# Substitutions in a minibinder against a short-chain dehydrogenase

The target was a short-chain dehydrogenase, possibly a single domain of the full protein. Its site consisted mostly of loops, with a few helical residues, and presented both nonpolar side chains and exposed backbone groups. All structures and binding outcomes described here came from computational prediction, and none was measured.

Target sequence: MHIVITGANRGIGLALTQYYLAQGHKVTAVCRQNSSALEATQAHIISNIDMSNEATLTDLTHQLQDQSIDILINNAGILHSETLHEFNSNTIEQQFQVNALAPINVTRMLLPQLHSGSKVAVITSRMGSIADNGSGGYYGYRMSKAALNAGAKSLAIDLAPQGISVAILHPGFVQTDMVGHAGDISAETAAQRLAARIENLKPENTGTFWHSNGEVLPW

Starting binder sequence: GKTYTFENVDALMAFVRANRDKFTDEEVVDIARQFLRRHPSENAKSVVVLFLLEHLYGDENGTVYL

The two are predicted to dock like this:
């Protein structure tokens, strides 16, 4: 299979890249900046792709125009916080551009490379669940992930007639190289669980909001 | 290591922000883990993990690329 992964240079994106390569698949790793860890893999690397810059997304489509895509994983994202005392509309807007809009743009622009049986995954967050929000805060991040959930649900409905299914996935609280052991699970375990959700994705469950562990999350 | 106690996530975040110069990255992570042992809810875990990402790995503008 050919798997395309955004935000592939570190964290969960890198772990997913390594996972699918270890399974014998072709991986195109898309990132803003390359990394030594990604260079050490056998992935095909497309760097200088900025999710907030549509011109770079056009370049991505040109580089993939002659290839078929079996799985598209929209993993790239950014995080910033805002409080009522230190509010910042610009960081809220940036999070919407990268976390919510870009997954829709990447998917629609690469749609000619998708086919019946192709799968799309968006890496969202439990933080985007309105029903689960008990602590407040993180206005930009929560808004952007809730918006991603809404957009990805519409995407699932609109692509279903073409035989393309969409998974909306929270990875869990992941121990990345960035947070060490503060998370509950390793990036490797998160990648395995996310891949299992994508493996089980089918027309009958398209547009479902999943925890990587297989639980359905509330909107 | 020293034990730190906070009533809620806001108190933890305020303390770390005010005292960041006094702690290594590993010490900040340990302070957060102590808090989560006492406050094991999924809401607390979600917020604390994002706080650690932002505080330890934000660029010059405070943005974390995930």
């Amino acid at each position: 299979m050919h798997i395309v992964i955004t935000g592939a240079n570190r964290g969960i994106g890198l772990a997913l890249t390594q996972y699918y390569l270890a399974q014998g698949h072709k991986v195109t790793a898309v990132c803003r900046q390359n990394s030594s860890a990604l260079e050490a893999t056998q992935a095909h690397i497309i760097s200088n792709i900025d999710m907030s810059n549509e011109a770079t997304l056009t370049d991505l489509t040109h580089q993939l125009q002659d290839q078929s895509i079996d799985i598209l994983i929209n993993n790239a994202g950014i995080l910033h916080s805002e409080t009522l005392h230190e509010f910042n509309s610009n960081t809220i807007e940036q999070q919407f551009q990268v976390n919510a809009l870009a997954p829709i743009n990447v998917t629609r622009m690469l749609l000619p490379q998708l086919h019946s049986g192709s799968k799309v995954a968006v890496i969202t967050s439990r933080m985007g669940s309105i029903a689960d929000n008990g602590s407040g805060g993180y206005y930009g991040y929560r808004m952007s992930k809730a918006a991603l959930n809404a957009g990805a649900k519409s995407l699932a409905i609109d692509l279903a007639p073409q035989g393309i299914s969409v998974a909306i996935l929270h990875p869990g609280f992941v121990q990345t190289d960035m947070v060490g052991h503060a998370g509950d699970i390793s990036a490797e375990t998160a990648a395995q669980r996310l891949a299992a959700r994508i493996e089980n994705l089918k027309p009958e469950n398209t547009g479902t909001f999943w925890h990587s562990n297989g639980e359905v999350l509330p909107w | 290591g020293k034990t730190y106690t906070f009533e809620n996530v806001d108190a933890l975040m305020a303390f770390v922000r005010a005292n960041r110069d006094k702690f290594t990255d590993e010490e900040v992570v340990d302070i957060a883990r102590q808090f989560l042992r006492r406050h094991p809810s999924e809401n607390a875990k979600s917020v604390v993990v994002l706080f650690l990402l932002e505080h330890l790995y934000g660029d010059e503008n405070g943005t974390v690329y995930l």

The 66-residue binder initially met the target through its third helix and C-terminal loop. Each mutant was compared with the parent sequence, meaning the best-ranked design at that point.

## Helix 1 and the C-terminal loop

The predicted effect of D10H was positive. Asp10, in the binder's first helix, had made no steady contact with the target, whereas His10 formed a hydrogen bond to the backbone of target Ser135. Binder Glu54 also gained packing against target Leu79 and Tyr138. Histidine reaches further than aspartate and can donate a hydrogen bond, which may have suited this exposed backbone. The substitution was carried forward.

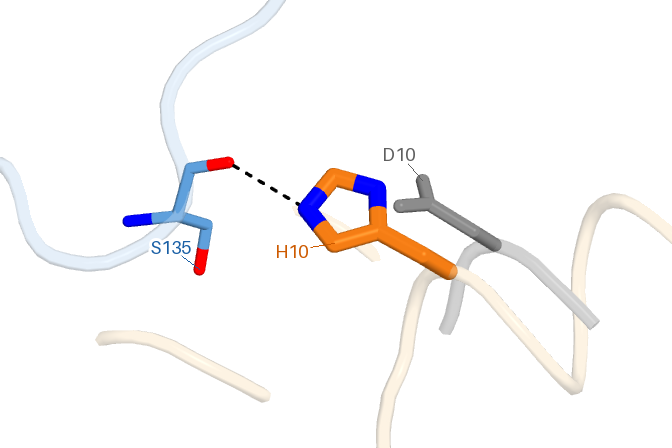
D10H beside target Ser135, with the old side chain in gray, the new one in orange and target residues in blue. Dashes in these pictures mark polar contacts in a single prediction; some don't hold up in repeat predictions, and the text doesn't count them.

Combining H10Q with G62Y gave a large predicted loss. In the parent sequence, His10 bonded to target Ser135 and Gly62 grazed target Leu79 and His80. The mutant could not be placed reliably on the target, so its contacts were unknown. A bulky ring may have been hard to accommodate at a loop glycine, but the removal of histidine could also have contributed.

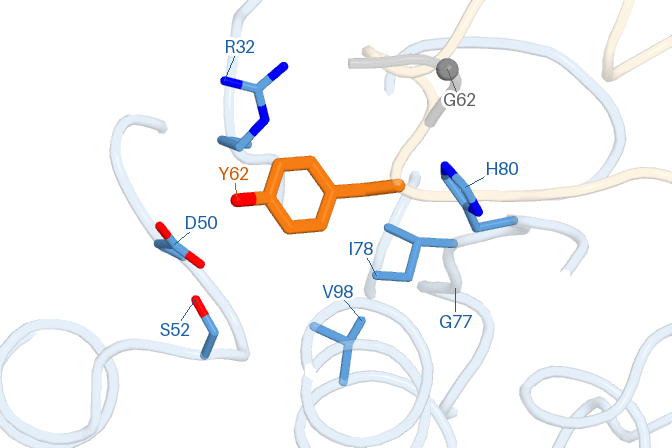
G62Y laid onto the parent's pose, near target Arg32, Gly77, Ile78 and His80.

## Helix 3 and its flanking contacts

The mutant carrying S46Y and V64I was predicted to be severely damaging to the complex. Binder Ser46 had rested against target Met127 and Phe173, while binder Val64 had packed against target Leu79 and shared a backbone hydrogen bond with it. Again, no dependable bound arrangement emerged. Both substitutions added bulk at existing contacts, so crowding was plausible, although neither could be singled out.

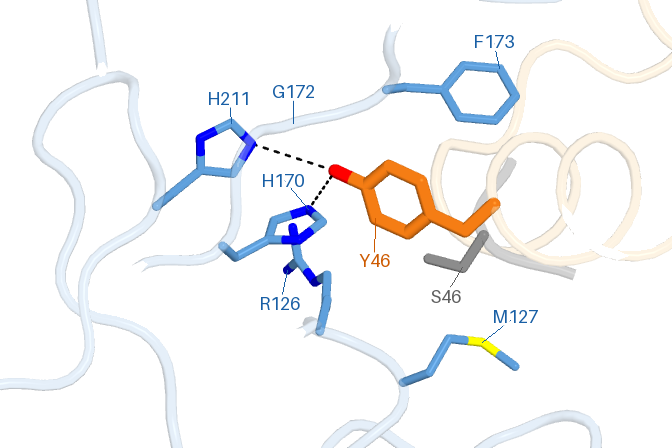
S46Y among target Arg126, Met127, Phe173 and His211.

L36A together with Y57F was far inferior by the score. On the binder, Ala36 lost the slight contact of Leu36 with target Ala182. Phe57 still lay against target Met178 but lacked the hydroxyl that had bonded to its backbone. Binder Glu54 also lost its packing with target Leu79 and Tyr138. The cost could have arisen at either position, including through weaker packing within the binder once the leucine was shortened.

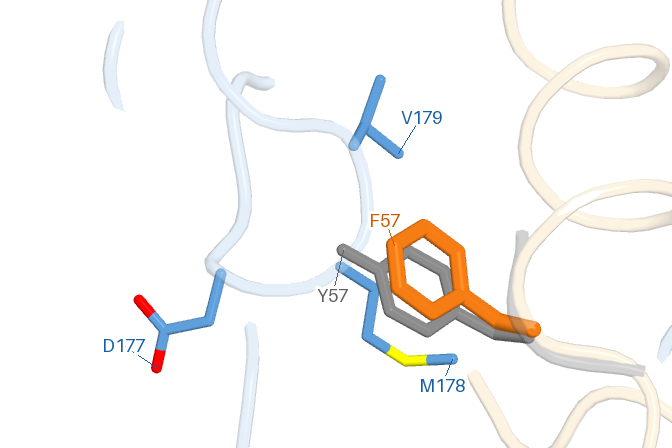
Y57F next to target Asp177, Met178 and Val179.

The pair N43E and V49G was predicted to stabilize the complex. Binder Asn43 had formed a hydrogen bond to target Ser135. Glu43 kept that bond and reached more of the target, bonding to the backbone of Gly134 and Ser135, packing against Asp132 and Gly134, and forming a salt bridge with Arg142. Gly49 gave up most of the valine's contact with target Phe173, but binder Leu36 now packed there. Binder Gly62 and Thr63 gained hydrogen bonds to target His80, while binder Glu54 lost contacts. The longer, charged glutamate was a plausible contributor, though it was not tested alone. Both substitutions joined the parent sequence.

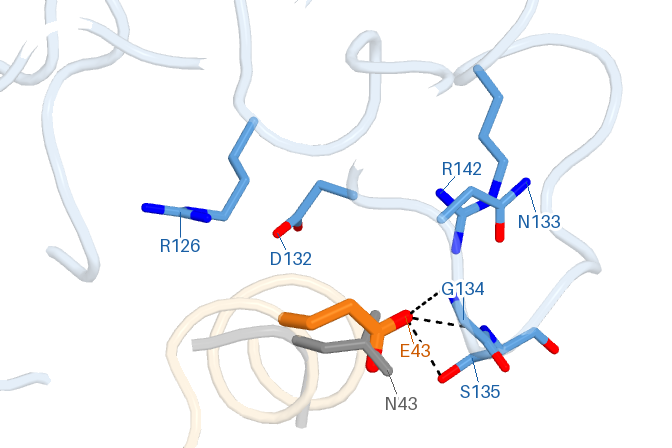
N43E with target Asp132, Gly134, Ser135 and Arg142.

For E42L with Y65F, the predicted effect was strongly negative. Binder Leu42 kept the contact with target Arg126 and removed a negative charge close to target Asp184, which would ordinarily seem helpful. Binder Phe65 still packed against target Arg32 and Ile78 but lost the backbone hydrogen bond to target Arg10. Binder Gly62 and Thr63 also released target His80, which bonded to binder Asn61 instead. A shift of the C-terminal loop may have been responsible, but it could not be traced to one substitution.

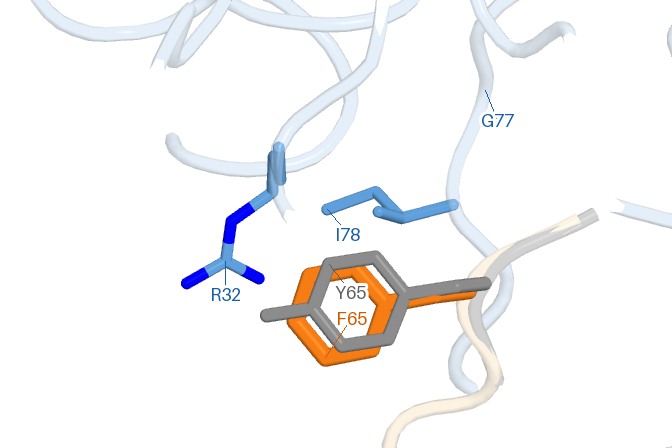
Y65F alongside target Arg32, Gly77 and Ile78.

A large predicted loss followed from V47M and G62A. Binder Met47 extended the valine's contact with target Met127 to target Ser135 and Tyr138. Binder Ala62, however, lost the backbone hydrogen bond to target His80, and the neighboring Thr63 came away from target Ile78 and His80. Both mutants that replaced Gly62 fared badly, consistent with a loop that needed glycine's backbone freedom, although each carried a second substitution.

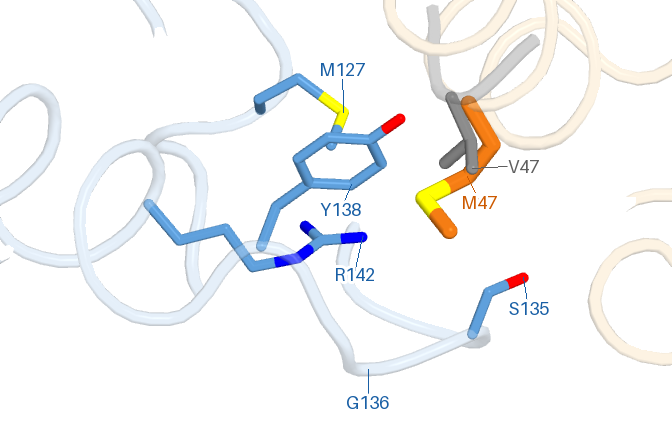
V47M near target Met127, Ser135 and Tyr138.

## The nonpolar patch and the C-terminus

L50V was predicted to be advantageous, and it was retained. Binder Val50 touched the same target residues as leucine had: Leu79, Met127, Tyr138 and Tyr141. Elsewhere, binder Arg17 gained a hydrogen bond to target Tyr138 and binder Val47 reached target Ser135. Binder Glu43 lost its salt bridge, and binder Phe51 its backbone bond to target Tyr138. The smaller side chain may have let the helix settle more comfortably against this largely nonpolar patch.

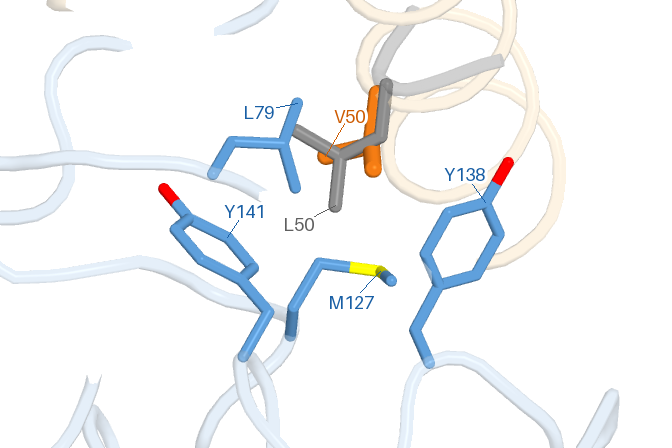
L50V facing target Leu79, Met127, Tyr138 and Tyr141.

V50A with Y57D was predicted to be tolerated, with no clear change, and the parent sequence was kept. Binder Ala50 no longer reached target Tyr141 but held the rest of the patch. Binder Asp57 exchanged the tyrosine's contact with target Thr176 for a salt bridge to target Arg10 and packing against target Met178. The binder's Glu43 salt bridge and Phe51 backbone bond returned, while its Arg17 bond and the contact of Val47 with target Met127 disappeared. These changes may have roughly cancelled.

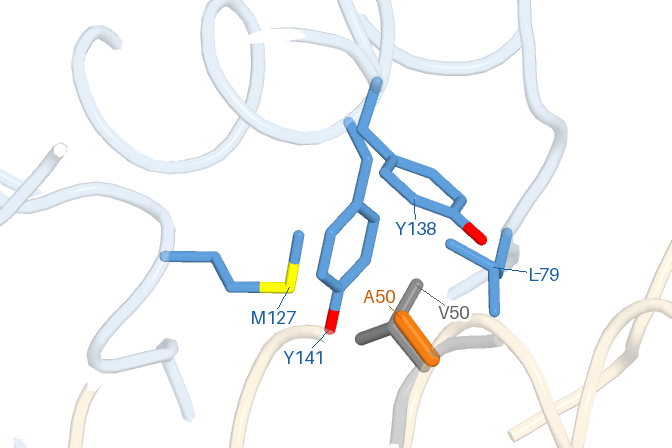
V50A with target Leu79, Met127, Tyr138 and Tyr141.

Together, K45R and L66S were predicted to destabilize the complex. Binder Arg45 reproduced the lysine's contacts, including the salt bridge to target Asp184. Binder Ser66 kept the backbone pairing with target Gly77 and added a side-chain hydrogen bond, but lost the leucine's packing against target Gly77, Ile78, Leu79 and Tyr141. Binder Arg17 and Thr63 also lost contacts. Reduced nonpolar burial at the C-terminus seemed the likelier cause, though the substitutions were not separated.

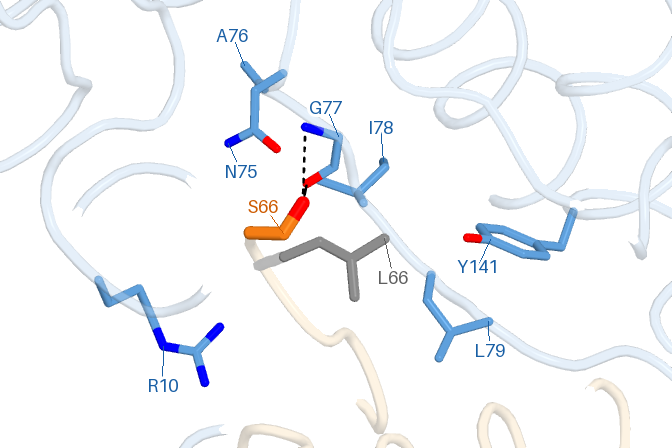
L66S beside target Gly77, Ile78, Leu79 and Tyr141.

## Helical contacts in and around the nonpolar patch

The mutant with M13E and V29A was inferior by the score. Binder Glu13 stayed against target Tyr138, as methionine had, and formed a hydrogen bond to it, while binder Arg17 lost its own. Binder Ala29 only brushed target Val179 and Ala182, where valine had packed against the latter. New contacts between binder Tyr57 and target Val179 apparently did not compensate. Either substitution could have contributed, since both removed nonpolar surface.

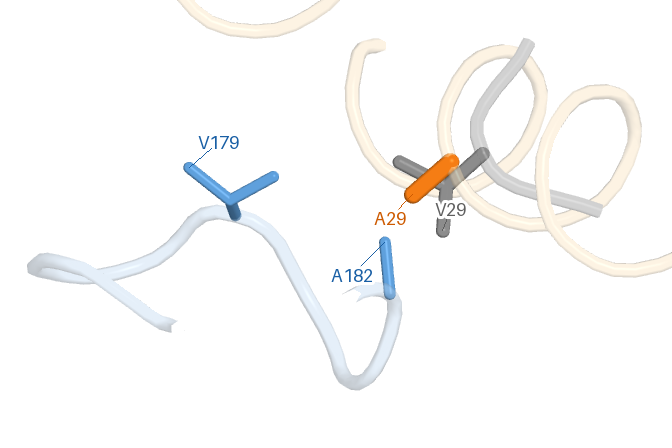
V29A opposite target Val179 and Ala182.

On its own, V50Y produced a large predicted loss. Binder Tyr50 formed hydrogen bonds to target Ser125 and Tyr141 and kept most of the valine's packing partners, but it lost contact with target Tyr138, as did binder Arg17. Valine had outranked leucine, and alanine had been tolerated in a double mutant, so the ring was probably too large for this position despite its added bonds.

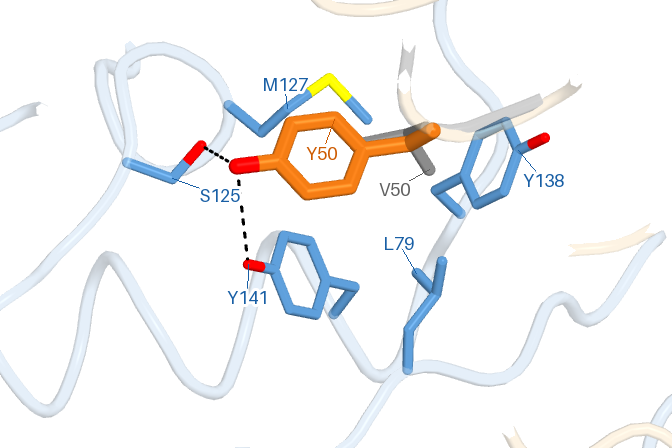
V50Y among target Leu79, Ser125, Met127, Tyr138 and Tyr141.

The predicted effect of D25I was neutral, and it was not adopted. Neither aspartate nor isoleucine at this position in the binder's second helix made a lasting contact with the target. Binder Glu54 gained packing against target Ser81 without evident benefit.

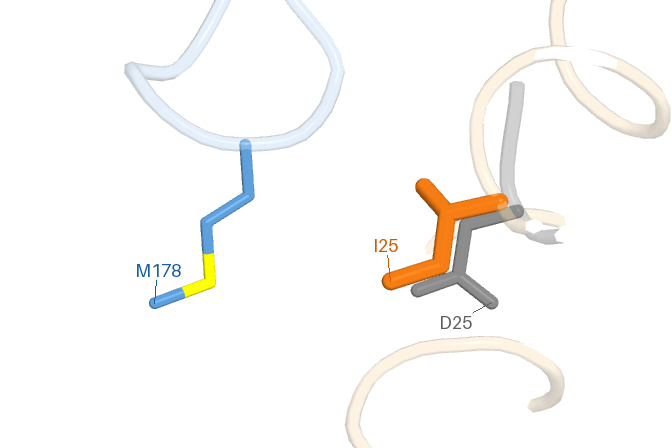
D25I shown with target Met178.

V29F was predicted to be damaging. Binder Phe29 covered target Val179 and Gly180 as well as Ala182, the valine's partner, and binder Leu53 also reached target Val179. However, binder Arg33 lost its packing against target Ala182, and binder Met13 and Arg17 both parted from target Tyr138. The ring may have gained its local contacts by lifting other parts of the binder away.

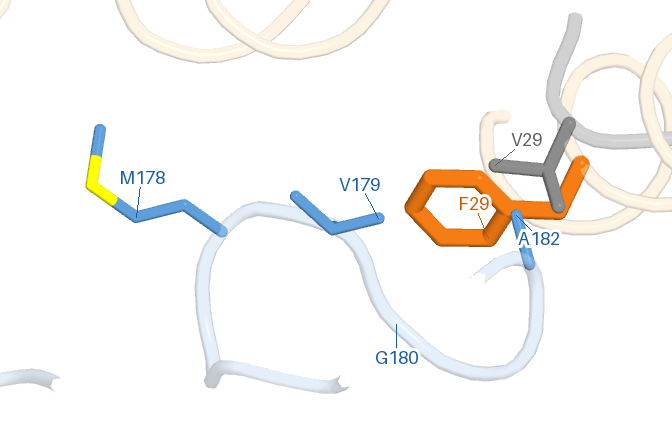
V29F against target Met178, Val179, Gly180 and Ala182.

D25T brought neither a predicted gain nor a loss, leaving the parent sequence in place. Like aspartate, binder Thr25 had no steady partner on the target, and binder Glu54 again picked up target Ser81. Charged, nonpolar and polar side chains had thus ranked alike, as expected for a position outside the interface.

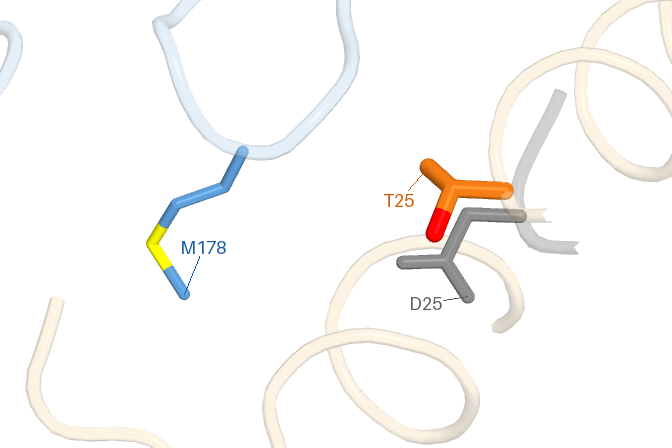
D25T shown with target Met178.

Y57D alone was predicted to be tolerated, ranking about level with the parent sequence, and was not carried forward. Binder Asp57 traded the tyrosine's packing against target Thr176 for a salt bridge with target Arg10. Charged groups pay a price for shedding water, so the new pair may have been worth no more than the contact it replaced.

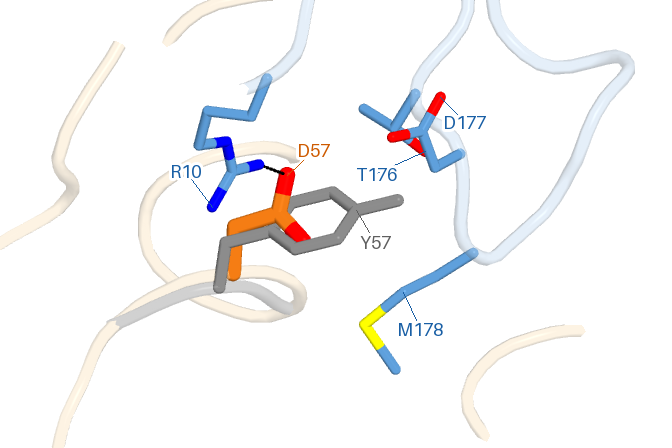
Y57D near target Arg10, Thr176, Asp177 and Met178.

## The interface as a whole

The best design carried D10H, N43E, V49G and L50V. It was far superior to the starting design by the score, and its interface was predicted with confidence.

Final binder sequence: GKTYTFENVHALMAFVRANRDKFTDEEVVDIARQFLRRHPSEEAKSVVGVFLLEHLYGDENGTVYL

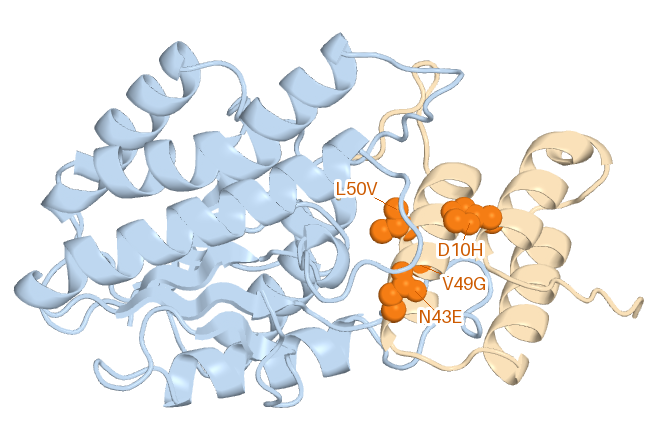
The whole final complex, with the target in pale blue, the binder in pale orange and side chains that differ from the start as orange spheres.

The predictions favored a compact nonpolar side chain, such as valine, at binder position 50 against target Leu79, Met127, Tyr138 and Tyr141, and another valine at position 29 against target Ala182. Around target Ser135 they favored hydrogen-bonding partners: histidine at binder position 10 and glutamate at 43, the latter tested only alongside Gly49. Binder Lys45 supplied a positive charge opposite target Asp184.

They also favored an intact C-terminal loop, with binder Gly62, Thr63, Val64, Tyr65 and Leu66 lying along target Gly77 to His80 and combining backbone hydrogen bonds with nonpolar packing, although that evidence came from double mutants. Binder position 25 was permissive, and position 57 accepted tyrosine or aspartate. The clearest features to avoid were aromatic rings at binder positions 29 and 50, which added local contacts yet weakened predicted binding.